Reading substitutions in a minibinder against human Mucin-6

The surface this binder covers on human Mucin-6 (MUC6) is a stretch of beta strands rich in nonpolar side chains, with charged residues and loops along its borders. The binder is a three-helix design of 89 residues. All structures and binding effects below are model predictions, so please don't take them as experimental findings.

Target sequence: GHCSLEGGSFVTTFDARPYRFHGTCTYILLQSPQLPEDGALMAVYDKSGVSHSETSLVAVVYLSRQDKIVISQDEVVTNNGEAKWLPYKTRNITVFRQTSTHLQMATSFGLELVVQLRPIFQAYVTVGPQFRGQTRGLCGNFNGDTTDDFTTSMGIAEGTASLFVDSWRAGNCPAALERETDPCS

Starting binder: DTLRKLARVLYWLAVVLMWEAERAFEAGNFEEAFRLAEEAGELIEYAIKRAEEAIKEGDTDPETEELLKEAEKLAKEVERFIAKVAEEL

Modelled complex:
């Protein structure tokens, strides 16, 4: 299964459902019982400059009881709050520079993350077949059915991306400011 | 600049850990909530130190002062949450 975070907050789910949103928060991309130690993958979005309503990916976070890995657009890589020199390896996770423009986080539990640093900070999430039907978050539920990919954190299938995305916020974030798209206001 | 960017990463992580701690508390997992909140508190203290070091070394970006203010606010929230969880242990 493949989930992508591209450009100006474009997302394509594991079931190939594309959507776009505007927000400056941390969002849950992927939760699953297949991730060890209560693991979750999260994405941080912030303003992207040209329009005050434009937002973009600025960091990806992998969170578990053992490892708390952050990879930022500025190439800061930390685990448990400490900056790390690449290549960096734990028992189950390896983070390394794949190319001059890409970093990769490879794991033993079927999650792979590739981060494009330049020209635009983008992320590509790959999960093995054991995750089928067992994911939740912004990357969808991986059940082969796009009609319920917008399932909220409360388990409600929505027809629009905005309600779905807002339900997956992880933290106290000013959502209302980031929904304004009218340049005349 | 490098210190501000590290401080921001530490702050983002602390926010996430507090969100997880609140979920654990709501689920009745009070030991896990306590552990996560303590980790968040340590990270936010590191974020504050790195932001203060950035200012001391000449970082004049207003985002650095804003980050320090938000980190201090979160540190107080973490302290209150830890006290609340401790009553359940």
């Amino acid at each position: 299964g493949h989930c992508s975070l591209e450009g100006g907050s474009f997302v394509t789910t594991f079931d190939a459902r594309p959507y776009r949103f505007h927000g400056t928060c941390t969002y849950i991309l992927l939760q699953s019982p297949q991730l060890p130690e209560d693991g979750a993958l999260m994405a941080v979005y912030d303003k992207s400059g040209v329009s005050h309503s434009e937002t973009s990916l600025v960091a990806v976070v992998y969170l578990s009881r053992q490892d708390k890995i952050v990879i930022s657009q500025d190439e800061v890589v930390t685990n448990n709050g400490e900056a790390k020199w690449l290549p960096y390896k734990t028992r189950n996770i390896t983070v390394f520079r794949q190319t001059s423009t890409h970093l990769q986080m490879a794991t033993s539990f079927g999650l792979e993350l590739v981060v494009q640093l330049r020209p635009i900070f983008q992320a590509y999430v790959t999960v093995g077949p054991q995750f089928r039907g067992q994911t939740r978050g912004l990357c969808g539920n991986f059940n082969g059915d796009t009609t319920d990919d917008f399932t909220t954190s409360m388990g409600i299938a929505e027809g629009t991306a905005s309600l779905f995305v807002d339900s997956w916020r992880a933290g106290n974030c000013p959502a209302a400011l980031e929904r304004e798209t009218d340049p005349c206001s | 600049d490098t210190l501000r960017k590290l401080a921001r990463v530490l702050y983002w992580l602390a926010v996430v850990l507090m969100w997880e701690a609140e979920r654990a508390f709501e689920a009745g997992n009070f030991e896990e909530a306590f552990r996560l909140a303590e980790e968040a508190g340590e990270l936010i203290e590191y974020a504050i130190k790195r932001a203060e070091e950035a200012i001391k070394e000449g970082d004049t970006d207003p985002e650095t002062e804003e980050l320090l203010k938000e980190a201090e606010k979160l540190a107080k929230e973490v302290e209150r949450f830890i006290a609340k969880v401790a009553e359940e242990l």

At the start, helix 1 makes most of the contact. Binder Val9 rests against target Val70, Val76 and Thr78, binder Trp12 covers target Val44, Val58 and Ala59, and binder Val16 meets target Thr26, Met42 and Leu63. The binder's Leu10, Leu13, Leu17 and Trp19 extend this nonpolar face. Each variant is built on the current lead, meaning the best design so far, and compared with it.

The first variant changes arginine 50 to phenylalanine in helix 2. Looking at this substitution, the predicted binding verdict is probably unfavorable. Neither side chain keeps in touch with the target, so the contacts don't explain why trading a charge for an aromatic ring might hurt. The starting design remains the current lead.

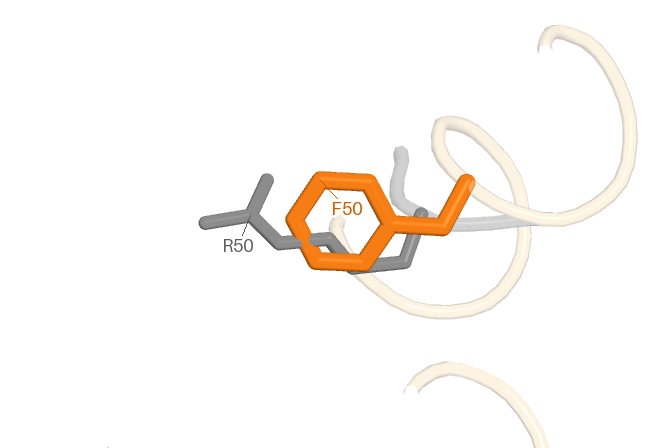
Binder arginine 50 to phenylalanine, with the old side chain in gray and the new in orange; target residues, blue in these close-ups, are too distant to appear here. These views use one predicted model apiece and draw its polar contacts as dashes; the discussion ignores those that don't recur across predictions.

Next, tyrosine 11 to tryptophan in helix 1 comes with arginine 50 to leucine. Of the two designs, the better predicted binder is the variant, by a wide margin. Neither position engages the target consistently, before or after. An effect on the binder's own fold is conceivable, since leucine suits helices well, but that is a guess and neither substitution can be credited alone. Both are carried forward.

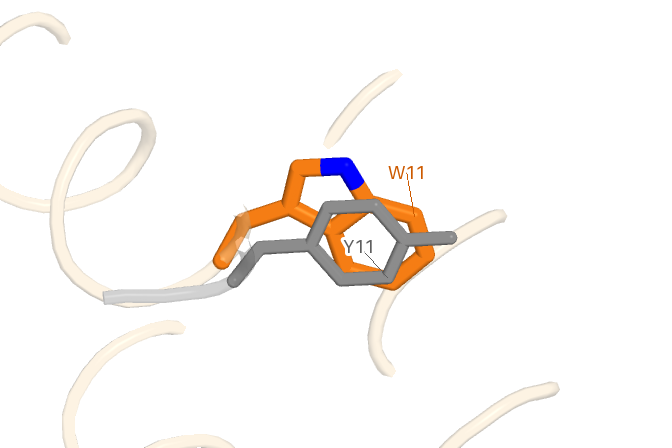
Binder tyrosine 11 to tryptophan, with no target residue near enough to draw.

The following variant combines glutamate 20 to tyrosine in helix 1 with glutamate 32 to aspartate and arginine 35 to aspartate in helix 2. Per the model, binding moves downward. Binder Tyr20 keeps the glutamate's contact with target Leu63 and adds target Met42. Position 32 retains a salt bridge to target Arg65, and position 35 no longer holds a positive charge beside that arginine. This all sounds helpful, but contacts also shift elsewhere, with some gained and others lost, including binder Val16 against target Thr26. The cause is unresolved, and the variant is dropped.

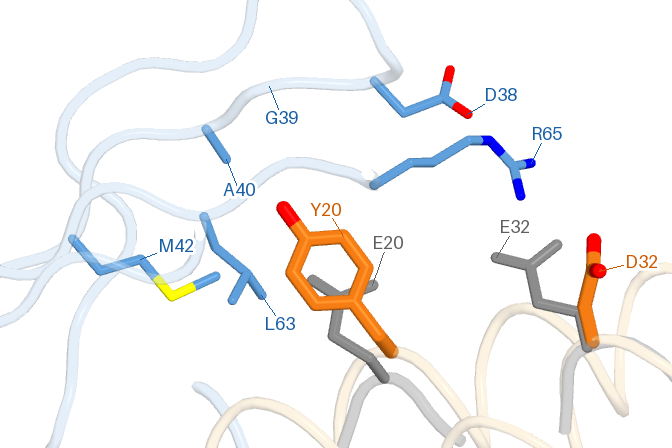
Binder glutamate 20 to tyrosine and glutamate 32 to aspartate, with target residues including Asp38, Met42, Leu63 and Arg65.

Now take tryptophan 11 to tyrosine with tyrosine 46 to phenylalanine in helix 2. For this pair, the computed verdict is slightly unfavorable. Binder Tyr46 grazes target Gly81, whereas phenylalanine, lacking the hydroxyl, makes no lasting contact. That small loss may matter, although position 11 changes too and could act indirectly. The current lead stays.

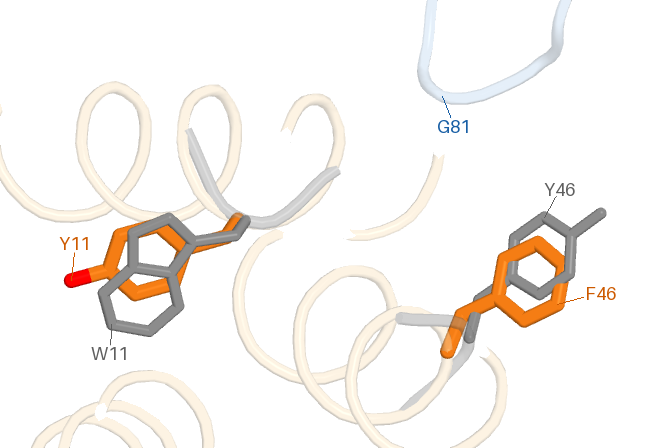
Binder tryptophan 11 to tyrosine and tyrosine 46 to phenylalanine, with target Gly81.

Tryptophan 11 to tyrosine is then paired with glutamate 77 to glutamine in helix 3. Between this variant and the current lead, neither is predicted to bind better. Old and new side chains alike lack a stable partner on the target, which fits an even result. Neither substitution is kept.

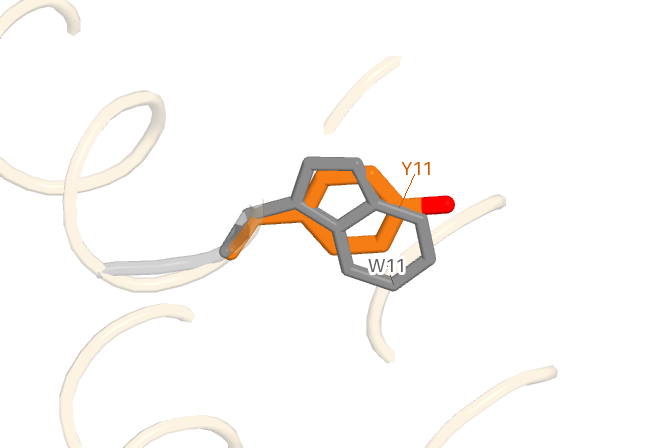
Binder tryptophan 11 to tyrosine, with no target residue in drawing range.

Another variant joins tryptophan 11 to tyrosine with glycine 41 to alanine in helix 2, plus alanine 83 to glutamate and alanine 86 to glutamate in helix 3. Modelled binding moves slightly upward. None of these positions holds a contact with the target in either design. Alanine favors a helix more than glycine does, so a steadier helix 2 is one possible reason, though nothing isolates it. All four substitutions enter the current lead, which suggests Trp11 is dispensable in this setting.

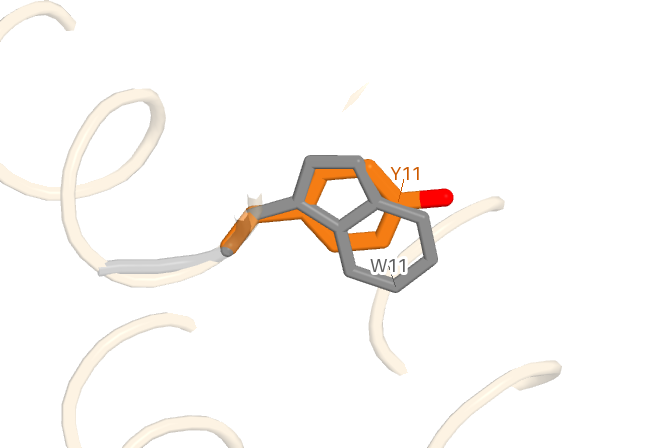
Binder tryptophan 11 to tyrosine, with the target too far away to be shown.

With aspartate 1 to serine at the binder's N-terminus and glutamate 63 to glutamine in helix 3, the predicted verdict is neutral. Both remove a negative charge from a position that has no regular contact with the target before or after. Binder Trp19 loses touch with target Gly171 at no evident net cost. The current lead is unchanged.

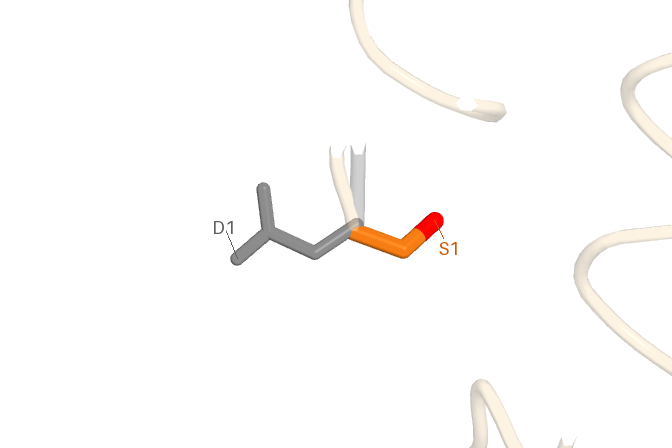
Binder aspartate 1 to serine, with no target residue close enough to include.

Next come threonine 2 to arginine and arginine 8 to lysine, both in helix 1. Of variant and current lead, neither is expected to be the stronger binder. The old residues have no settled contacts, while binder Arg2 brushes target Ala83 and binder Lys8 forms a salt bridge with target Asp74. Among other shifts, binder Trp19 gains target Met42, and binder Leu13 and Glu39 stop packing against target Lys68. Gains and losses may cancel. The pair is not carried forward.

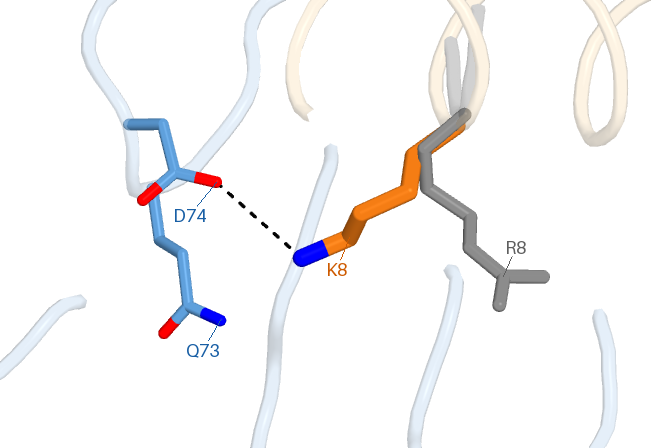
Binder arginine 8 to lysine, with target Gln73 and Asp74.

Arginine 8 to lysine appears again, now with glutamate 63 to glutamine and glutamate 70 to lysine in helix 3. Per the model, binding moves neither up nor down. Binder Lys8 again bridges to target Asp74, while positions 63 and 70 stay out of the interface. Binder Trp19 also trades target Ile28 for target Arg169. A salt bridge has to repay the cost of pulling water off both charges, which may be why this one brings no net benefit in either variant. The current lead stands.

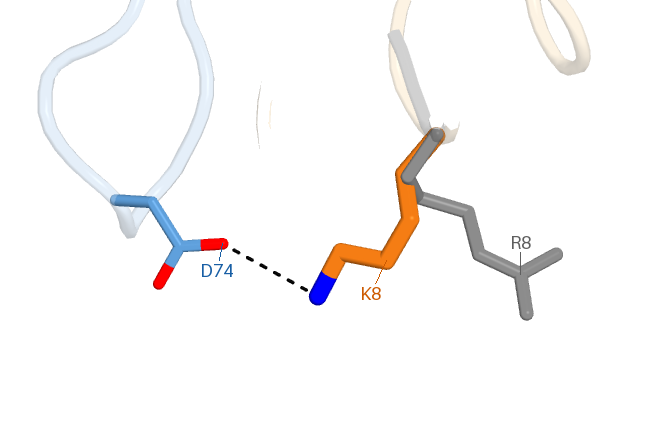
Binder arginine 8 to lysine, with target Asp74.

For glutamate 20 to phenylalanine together with arginine 35 to tyrosine, the computed verdict is strongly unfavorable. Like tyrosine earlier, binder Phe20 reaches target Met42 as well as Leu63, and Tyr35 removes a like-charge approach to target Lys68. However, binder Val16 loses target Leu63, binder Trp19 exchanges target Ile28 for Arg169, and binder Glu39 no longer lies against target Lys68. A ring at position 20 may disturb its neighbors' fit. Both variants with such a ring also replace Arg35, though, so the blame can't be assigned. This variant is dropped.

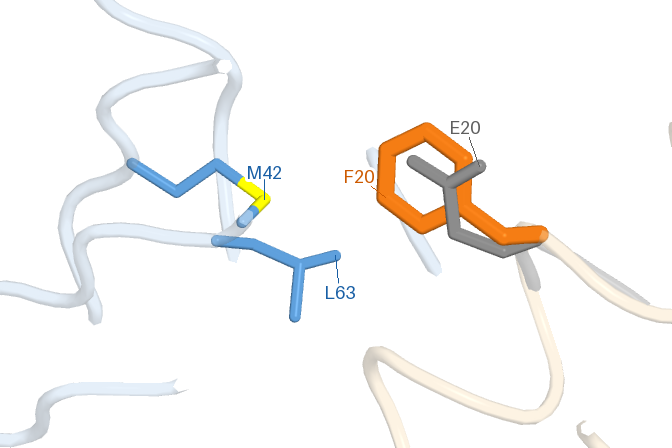
Binder glutamate 20 to phenylalanine, with target Met42 and Leu63.

The next variant changes tyrosine 46 to arginine and glutamate 83 to alanine. Of the two designs, the better predicted binder is the variant, slightly. Where binder Tyr46 only skims target Gly81, Arg46 hydrogen bonds to that residue's backbone and forms a salt bridge with target Glu82. Arginine's long side chain ends in a charged group with several hydrogen bond donors, which suits a loop offering both backbone and an acid. Binder Trp19 also gains target Met42. Position 83 remains off the interface, so Arg46 offers a plausible explanation, though it is not tested alone. Both substitutions are kept.

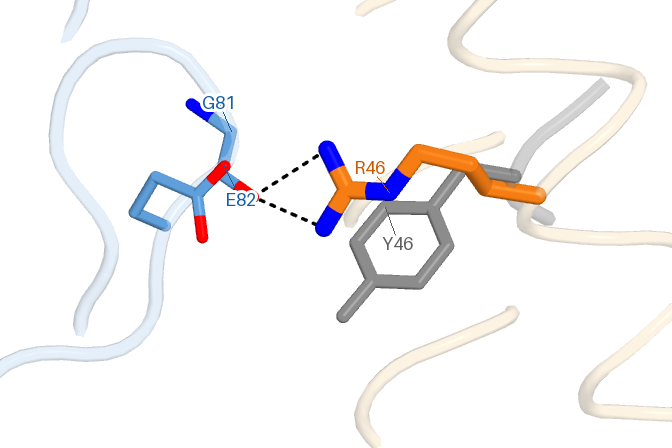
Binder tyrosine 46 to arginine, with target Gly81 and Glu82.

After threonine 2 to arginine and leucine 6 to isoleucine in helix 1, plus glutamate 42 to lysine in helix 2, modelled binding stays about level. Binder Ile6 settles against target Val76, where leucine only grazes Val76 and Thr78. Binder Arg2 makes new, light contact with target Glu75, Val76 and Ala83, and position 42 has no partner either way. Meanwhile, binder Leu13 loses target Val70 and binder Trp19 loses target Met42, possibly offsetting the additions. The current lead stays.

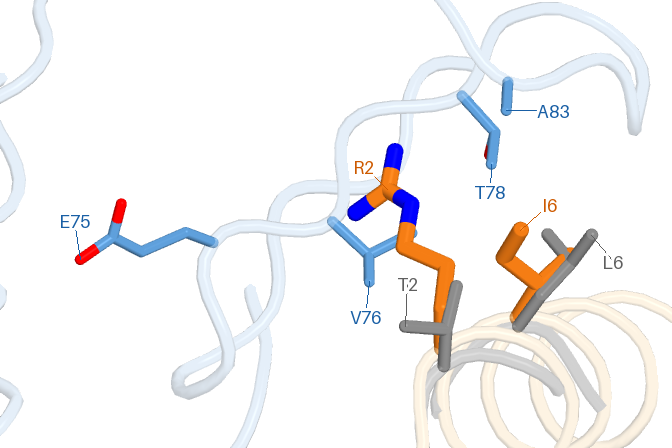
Binder leucine 6 to isoleucine and threonine 2 to arginine, with target Glu75, Val76, Thr78 and Ala83.

Looking at threonine 2 to arginine by itself, the predicted verdict is neutral. The longer side chain just reaches target Ala83, and a salt bridge appears elsewhere between binder Glu66 and target Lys47. All three variants containing Arg2 come out about even, suggesting that a glancing touch from this end of the helix is worth little. The substitution is not kept.

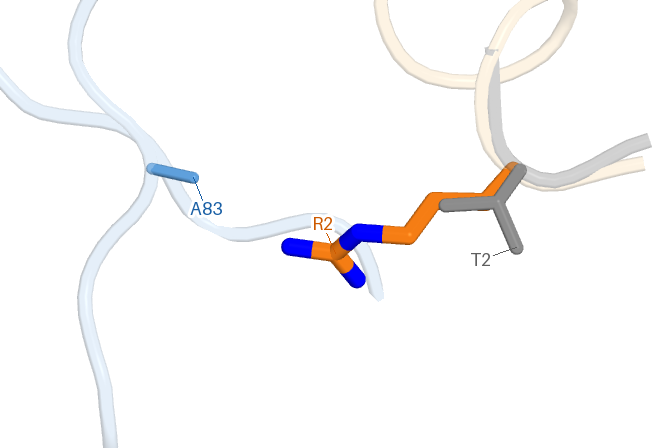
Binder threonine 2 to arginine, with target Ala83.

Then leucine 13 to tyrosine in helix 1 is combined with arginine 46 to lysine. Of the two designs, the better predicted binder is the current lead, by far. Binder Leu13 sits against target Lys68 and Val70. Tyrosine keeps Lys68 but gives up Val70 for the target's loop residues Asn80 and Gly81, hydrogen bonding to Asn80. Binder Lys46 preserves the salt bridge to target Glu82 but loses the backbone hydrogen bond to Gly81. The lost nonpolar fit, the lost backbone bond or both could be responsible. Neither substitution is adopted.

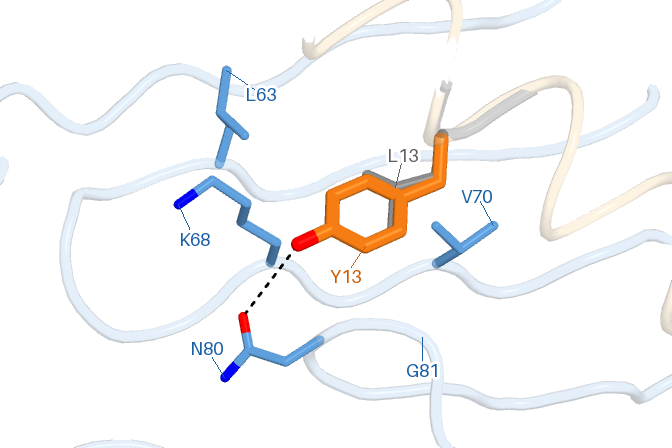
Binder leucine 13 to tyrosine, with target Leu63, Lys68, Val70, Asn80 and Gly81.

The best design overall is therefore the variant that introduces Arg46. Its net changes are glycine 41 to alanine, tyrosine 46 to arginine, arginine 50 to leucine and alanine 86 to glutamate. It is predicted to bind far better than the start, and its interface is modelled with confidence.

Final binder: DTLRKLARVLYWLAVVLMWEAERAFEAGNFEEAFRLAEEAAELIERAIKLAEEAIKEGDTDPETEELLKEAEKLAKEVERFIAKVEEEL

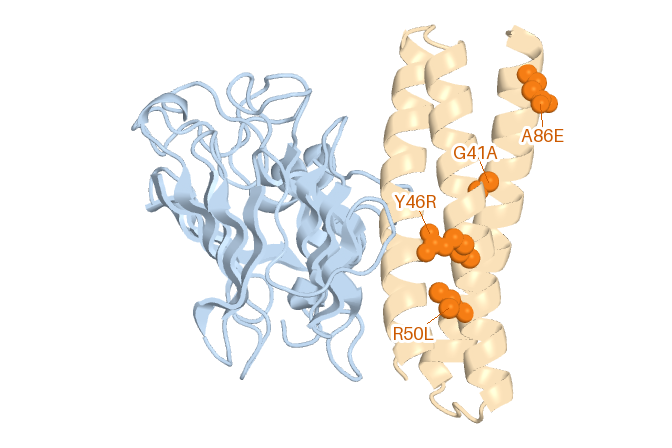
The whole final complex, with MUC6 in pale blue, the binder in pale orange and side chains that differ from the start as orange spheres.

What the predictions favor on this MUC6 surface is a helix with a well-fitted nonpolar face. Aliphatic side chains at binder positions 9, 13 and 16 cover the target's strands around Val76, Val70, Leu63 and Met42, with binder Leu10 and Leu17 alongside. Binder Trp12 spans target Val44, Val58 and Ala59, and binder Trp19 spans target Ile28, Met42, Ala170 and Gly171. At the margins, binder Lys5 lies against target Asp74, binder Glu20 against target Leu63, and an arginine at binder position 46 engages target Gly81 and Glu82.

The predictions disfavor an aromatic residue at binder position 20 combined with replacing Arg35, tyrosine at 13 combined with lysine at 46, and probably phenylalanine at 50. Variants adding contacts from positions 2, 6 or 8 bring no clear predicted gain. Positions away from the interface still deserve attention, since the largest computed improvement comes with the pair of substitutions that introduces Leu50, and no direct contact accounts for it.